Interviewer: The target is an acyl carrier protein from Actinomycetes: MAETTSLDSITEITAAVTEIAAAETGVPAADLTPDTDLRAVEGVDSVKVLRMIAKIERRYDIELEDEDVFGVATVGEVAVVVDKTLREKA

The starting minibinder is: SPPLRRDAIEMEALLGQLRDAVLAGDEDRIDEILRQIMEIFERNPVFRPHTRLARKYLKEFLALKDAAQ

Structure prediction before any mutation:
Amino acid sequence: MAETTSLDSITEITAAVTEIAAAETGVPAADLTPDTDLRAVEGVDSVKVLRMIAKIERRYDIELEDEDVFGVATVGEVAVVVDKTLREKA
Amino acid sequence: SPPLRRDAIEMEALLGQLRDAVLAGDEDRIDEILRQIMEIFERNPVFRPHTRLARKYLKEFLALKDAAQ
């Protein structure tokens, strides 16, 4: 019941990823863009990246492939991988 | 090799400790264990599957935390 089952647009997914990244990094969402490299944000370590991914996976009830998790760098790239994974599960 | 085998034994122990910390709801301990898991993985990426299991346990923690709110 808690998770949406409708297919979010790429814009909606990007916004959700941005919100989760802002919460984990402490960087205001307004200062994050789709081009922001999540691993390059000050104060971000591998644990924070793992936590971000887990929160995203839980939000969308998905499991991202390892190659996608370790291959993405930016907010936008994460959103694309999430969108891809949702389309494949639909 | 002996260093890889030692890391594998340590990684398995850390995953068990992570599961225990999740069941206990001990978020500070979870973060410390994750740090150690990620340090081993960063030294040797062969441990990628272990990070997937760690992510699964972390999702279980997040689910438990949400249910308690």

Designer: Nothing here has been made or measured; structures and binding effects alike are predictions.

Interviewer: The first variant swaps R to N at position 55, L to H at 58 and D to A at 66. On the target, the arginine forms salt bridges with E57 and D66, the leucine touches R51 and A54, and the aspartate pairs with R58. Is the target held more firmly?

Designer: No, far less firmly, by prediction. The binder has no reliable placement, so I can't describe new contacts or blame one swap.

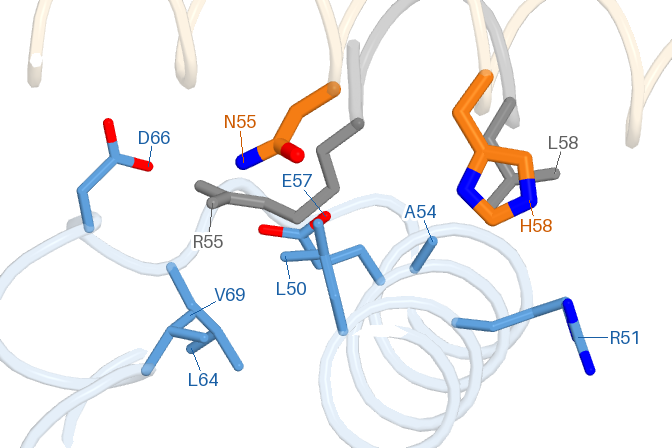
Binder swaps R to N at 55 and L to H at 58 (old side chains gray, new orange), near target R51, E57 and D66 (blue). Here and below, any dashes link polar atoms that lie close in one sampled model; the text counts only contacts that most of the models share.

Interviewer: Binder R52 pairs with target D66. Does R to Y at position 52 reduce binding?

Designer: Yes, predicted binding drops. Tyrosine hydrogen-bonds to target E63, which probably cannot make up for the lost salt bridge.

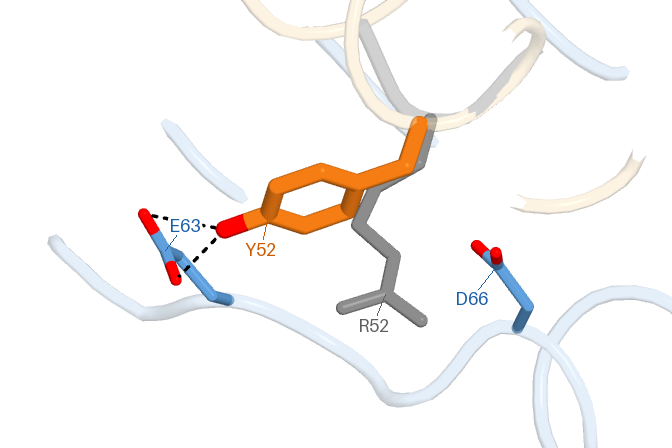
R to Y at 52, near target E63 and D66.

Interviewer: Next come R to Y at position 35, K to N at 59 and A to E at 63. The arginine grazes target V47, the lysine pairs with target E57, and the alanine grazes target R58. Do these cost anything?

Designer: Yes, modelled binding falls. Tyrosine reaches target D45 and V47, and glutamate meets target R58, but asparagine keeps only target A54. Losing the E57 pairing may matter, though it isn't isolated here.

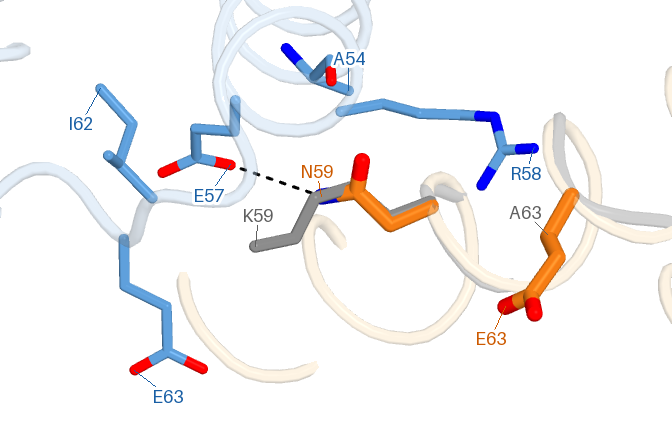
K to N at 59 and A to E at 63, near target A54, E57 and R58.

Interviewer: Does R to V at position 35 alone, beside target V47, compromise recognition?

Designer: No, predicted recognition is about the same. Valine rests against V47 without apparent benefit, so the start remains the incumbent.

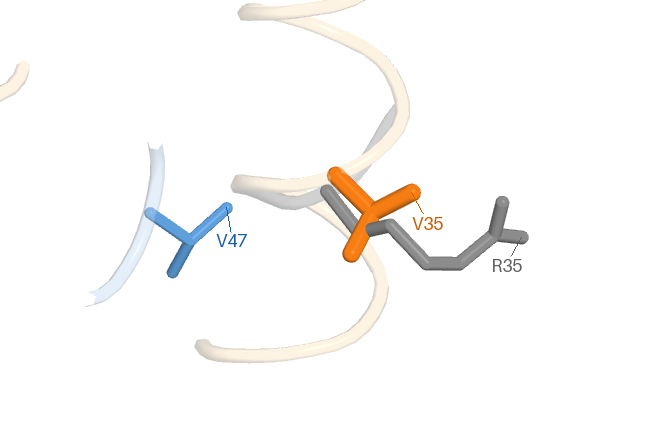
R to V at 35, near target V47.

Interviewer: Besides pairing with target E57, binder K59 touches target A54 and hydrogen-bonds to the target's I62 backbone. Is K to H at position 59 likely to strengthen binding?

Designer: No, it is expected to weaken it. Histidine still touches E57 but makes neither polar link, plausibly because it is shorter and mostly uncharged.

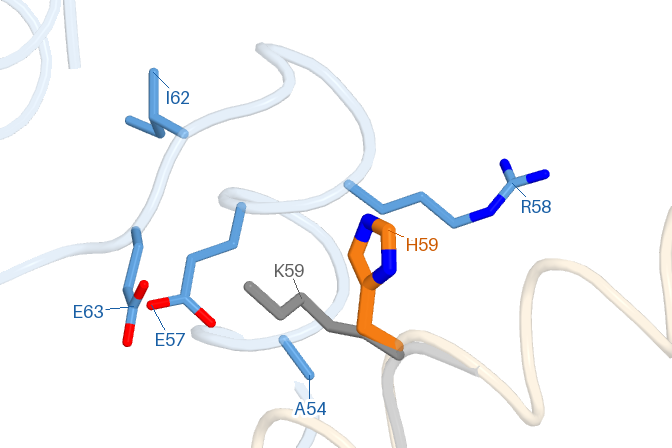
K to H at 59, near target A54, E57 and I62.

Interviewer: Beyond its salt bridges, binder R55 lies against target L50 and I53 and hydrogen-bonds to the target's L64 backbone. I'm curious whether R to F at position 55 grips more firmly.

Designer: Yes, more firmly in the prediction, and it becomes the incumbent. The polar links go, but the ring contacts target L50, I53, A54 and V69, while binder M38 gains target L50 and F70. Covering this hydrophobic patch probably compensates.

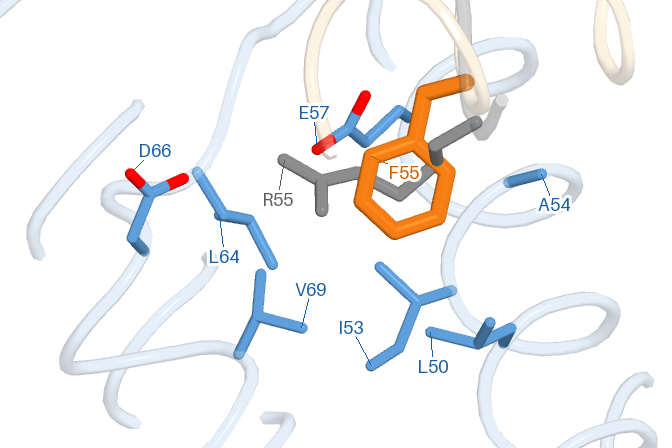
R to F at 55, near target L50, I53, A54 and V69.

Interviewer: Binder F41 leans on target F70. Does F to I at position 41 reduce binding?

Designer: No, computed binding increases, and the swap is kept. Isoleucine still meets F70, and binder R52 gains a hydrogen bond to the target's L64 backbone. The smaller side chain may let the helices settle better.

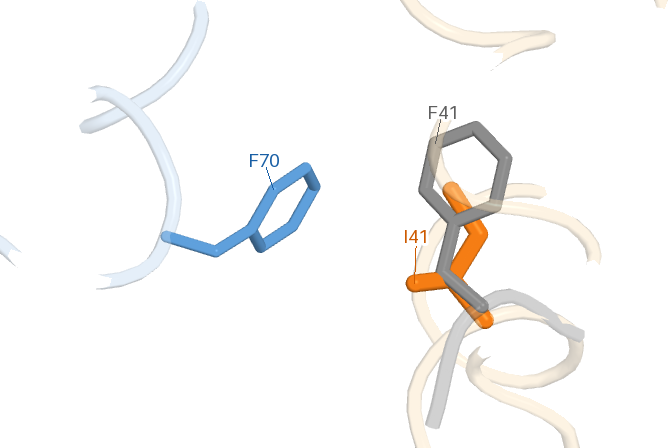
F to I at 41, near target F70.

Interviewer: Binder F55 now occupies the hydrophobic patch. Does going back, F to R at position 55, cost anything?

Designer: No, predicted binding holds, and the incumbent keeps phenylalanine. Arginine recovers its links to target E57 and L64 but gives up target A54 and V69. Phenylalanine's earlier advantage apparently depends on the surrounding residues.

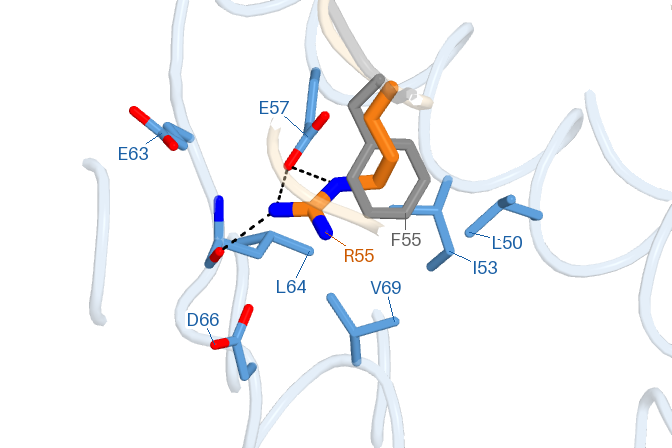
F to R at 55, near target L50, E57 and L64.

Interviewer: Binder P49 only brushes target D66. Does P to G at position 49 compromise recognition?

Designer: No, modelled recognition is essentially unaffected. Glycine makes just as little contact, which probably explains it. Proline stays.

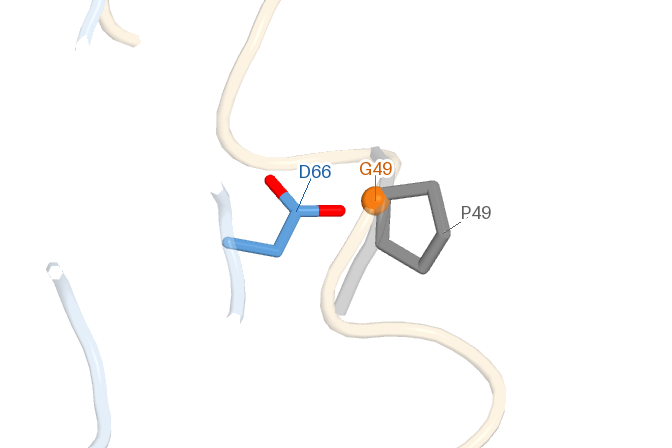
P to G at 49, near target D66.

Interviewer: Binder K59 now lies along target A54, E57 and R58, still pairing with E57. Is K to W at position 59 likely to strengthen binding?

Designer: No, it is predicted to weaken it greatly. Tryptophan touches the same residues and hydrogen-bonds to E57 and the A54 backbone, but the salt bridge is gone. Neutral bulk seems a poor substitute for charge.

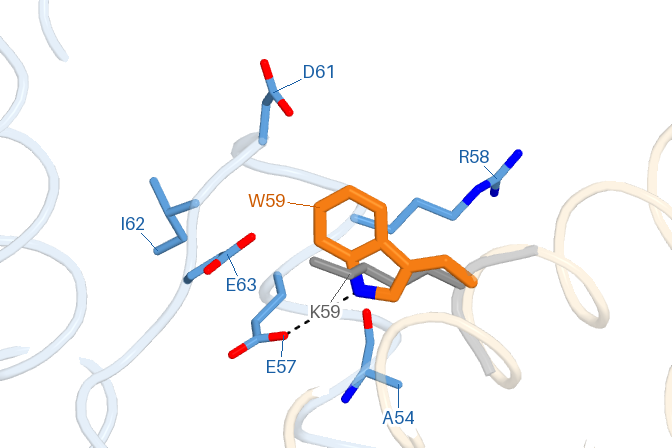
K to W at 59, near target A54, E57 and R58.

Interviewer: Binder R48 rests on target F70. Does R to F at position 48 leave the target more firmly bound?

Designer: No, much less firmly, as modelled. The ring touches target D66 and F70, and binder F55 loses target V69. A nonpolar ring may suit that aspartate poorly, but the contacts don't explain so large a drop.

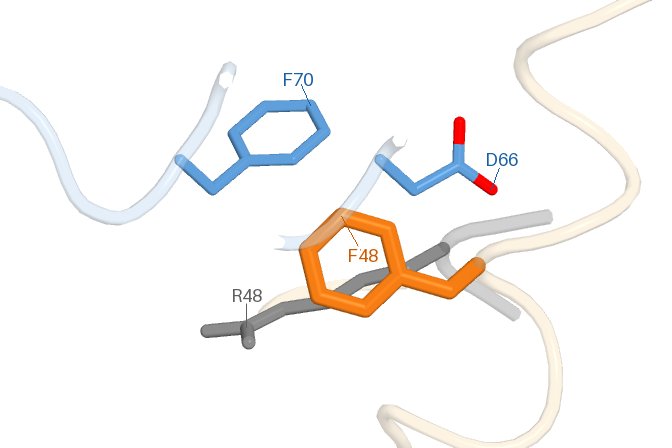
R to F at 48, near target D66 and F70.

Interviewer: Binder A63 hardly reaches target R58. Does A to V at position 63 reduce binding?

Designer: No, computed binding holds. Valine makes fuller contact with R58, seemingly too peripheral to matter, so alanine stays.

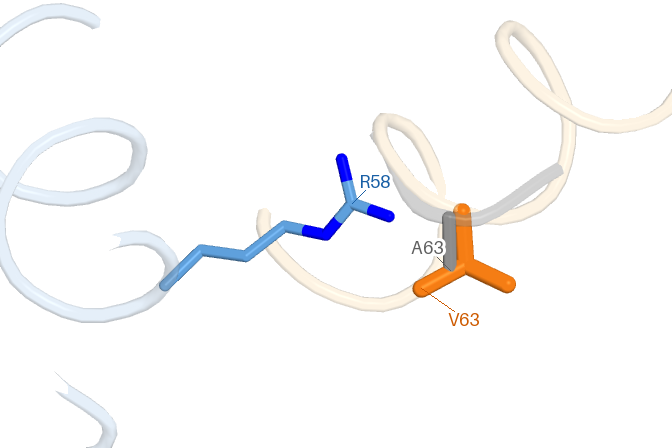
A to V at 63, near target R58.

Interviewer: Binder L62 covers target A54, K55 and R58. Does L to A at position 62 cost anything?

Designer: Yes, predicted binding declines. Alanine reaches only R58, suggesting that this position needs a longer side chain.

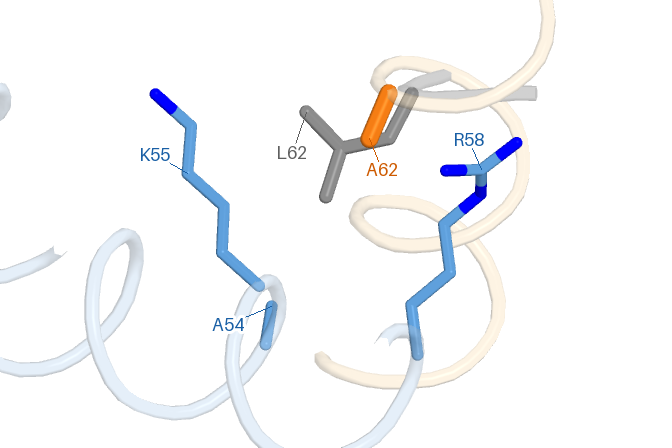
L to A at 62, near target A54, K55 and R58.

Interviewer: Does K to Q at position 59, replacing the lysine paired with target E57, compromise recognition?

Designer: Yes, recognition is predicted to suffer. Glutamine offers only a hydrogen bond to E57. Like asparagine, histidine and tryptophan, it lacks the salt bridge, again pointing to charge.

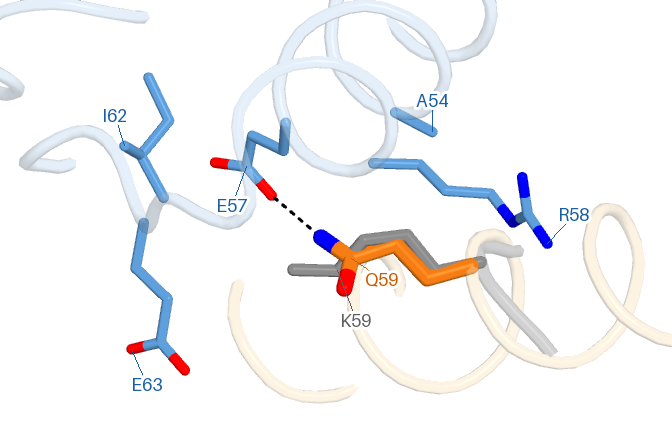
K to Q at 59, near target A54, E57 and R58.

Interviewer: Consider F to R at position 55, K to R at 59 and L to E at 62. On the target, the old residues meet the hydrophobic patch, E57 and the stretch around K55, respectively. Is stronger binding likely?

Designer: Yes, that is the prediction, and this becomes the incumbent. Binder R55 pairs with target E57 and D66 while touching the patch, binder R59 with target E57 and E63, and binder E62 with target R51. The wider charge matching probably helps, though no single swap can take the credit.

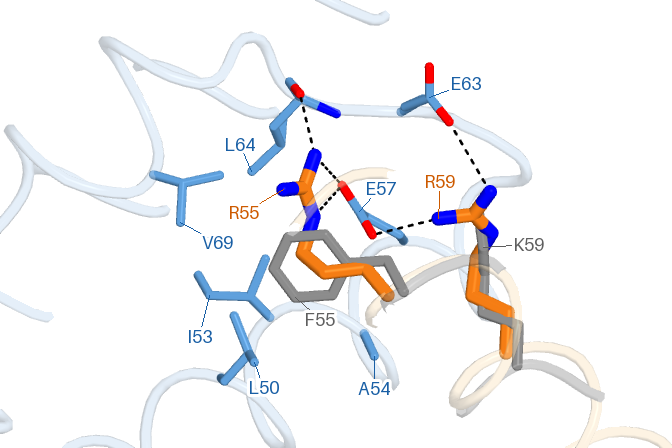
F to R at 55 and K to R at 59, near target L50, E57 and E63.

Interviewer: Now take M to I at position 38, E to K at 62 and D to Q at 66. The methionine touches target S46 and F70, while the acids pair with target R51 and R58, respectively. Is the hold firmer than the incumbent's?

Designer: No, the computed hold is weaker. Isoleucine trades target F70 for V47, and both salt bridges vanish. Removing acids and adding lysine opposite a basic surface plausibly hurts, but the effects aren't separated.

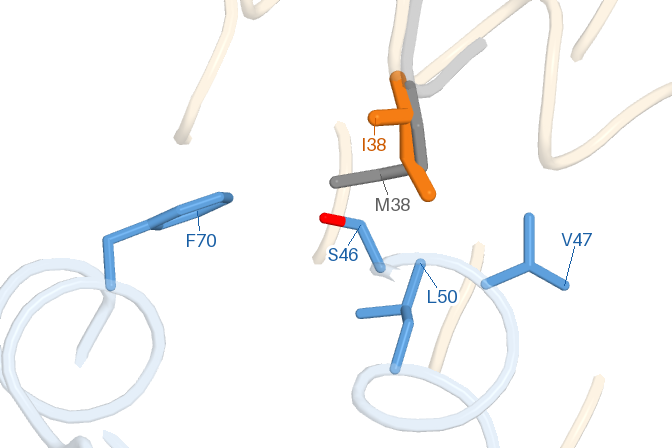
M to I at 38, near target S46, V47 and F70.

Interviewer: Another variant swaps I to M at position 41, R to H at 55 and L to V at 58. On the target, the isoleucine touches F70, the arginine spans the patch and nearby acids, and the leucine meets L50, R51 and A54. Does this reduce binding?

Designer: Yes, predicted binding falls sharply, with no dependable arrangement of the complex. The first variant also changes binder positions 55 and 58 and fares similarly, hinting that one or both anchor the interface.

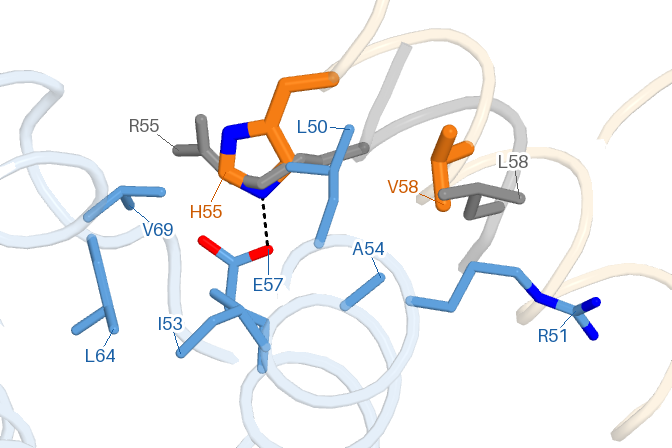
R to H at 55 and L to V at 58, near target L50, A54 and E57.

Interviewer: Which design is best overall?

Designer: The incumbent, predicted to bind far better than the start. It carries F to I at position 41, K to R at 59 and L to E at 62: SPPLRRDAIEMEALLGQLRDAVLAGDEDRIDEILRQIMEIIERNPVFRPHTRLARKYLREFEALKDAAQ

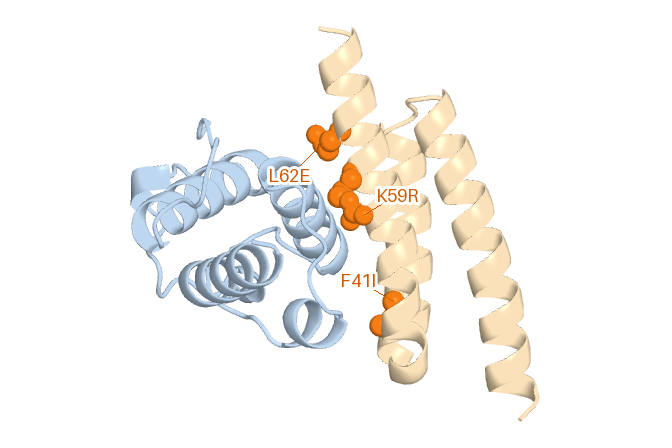
The final complex, with the target pale blue, the binder pale orange and side chains differing from the start as orange spheres.

Interviewer: What does this target want from a binder?

Designer: The predictions favor a covered hydrophobic patch flanked by matched charges. Binder L34, M38, I41 and L58 cover target V47, L50, A54 and F70, with isoleucine preferred over phenylalanine at 41. Binder position 55 accepts phenylalanine or arginine, whose long stem lies on the patch while its tip reaches the acids.

Facing target E57, E63, E65 and D66, they favor positive side chains at binder positions 52 and 59. Facing target R51 and R58, the best design has acids at 27, 31, 62 and 66, although leucine also serves at 62. The single swaps at binder positions 35, 49 and 63 change little.

The predictions argue against neutral replacements at binder 52 or 59, phenylalanine for the arginine at 48, alanine at 62, and probably disturbing 55 and 58 together.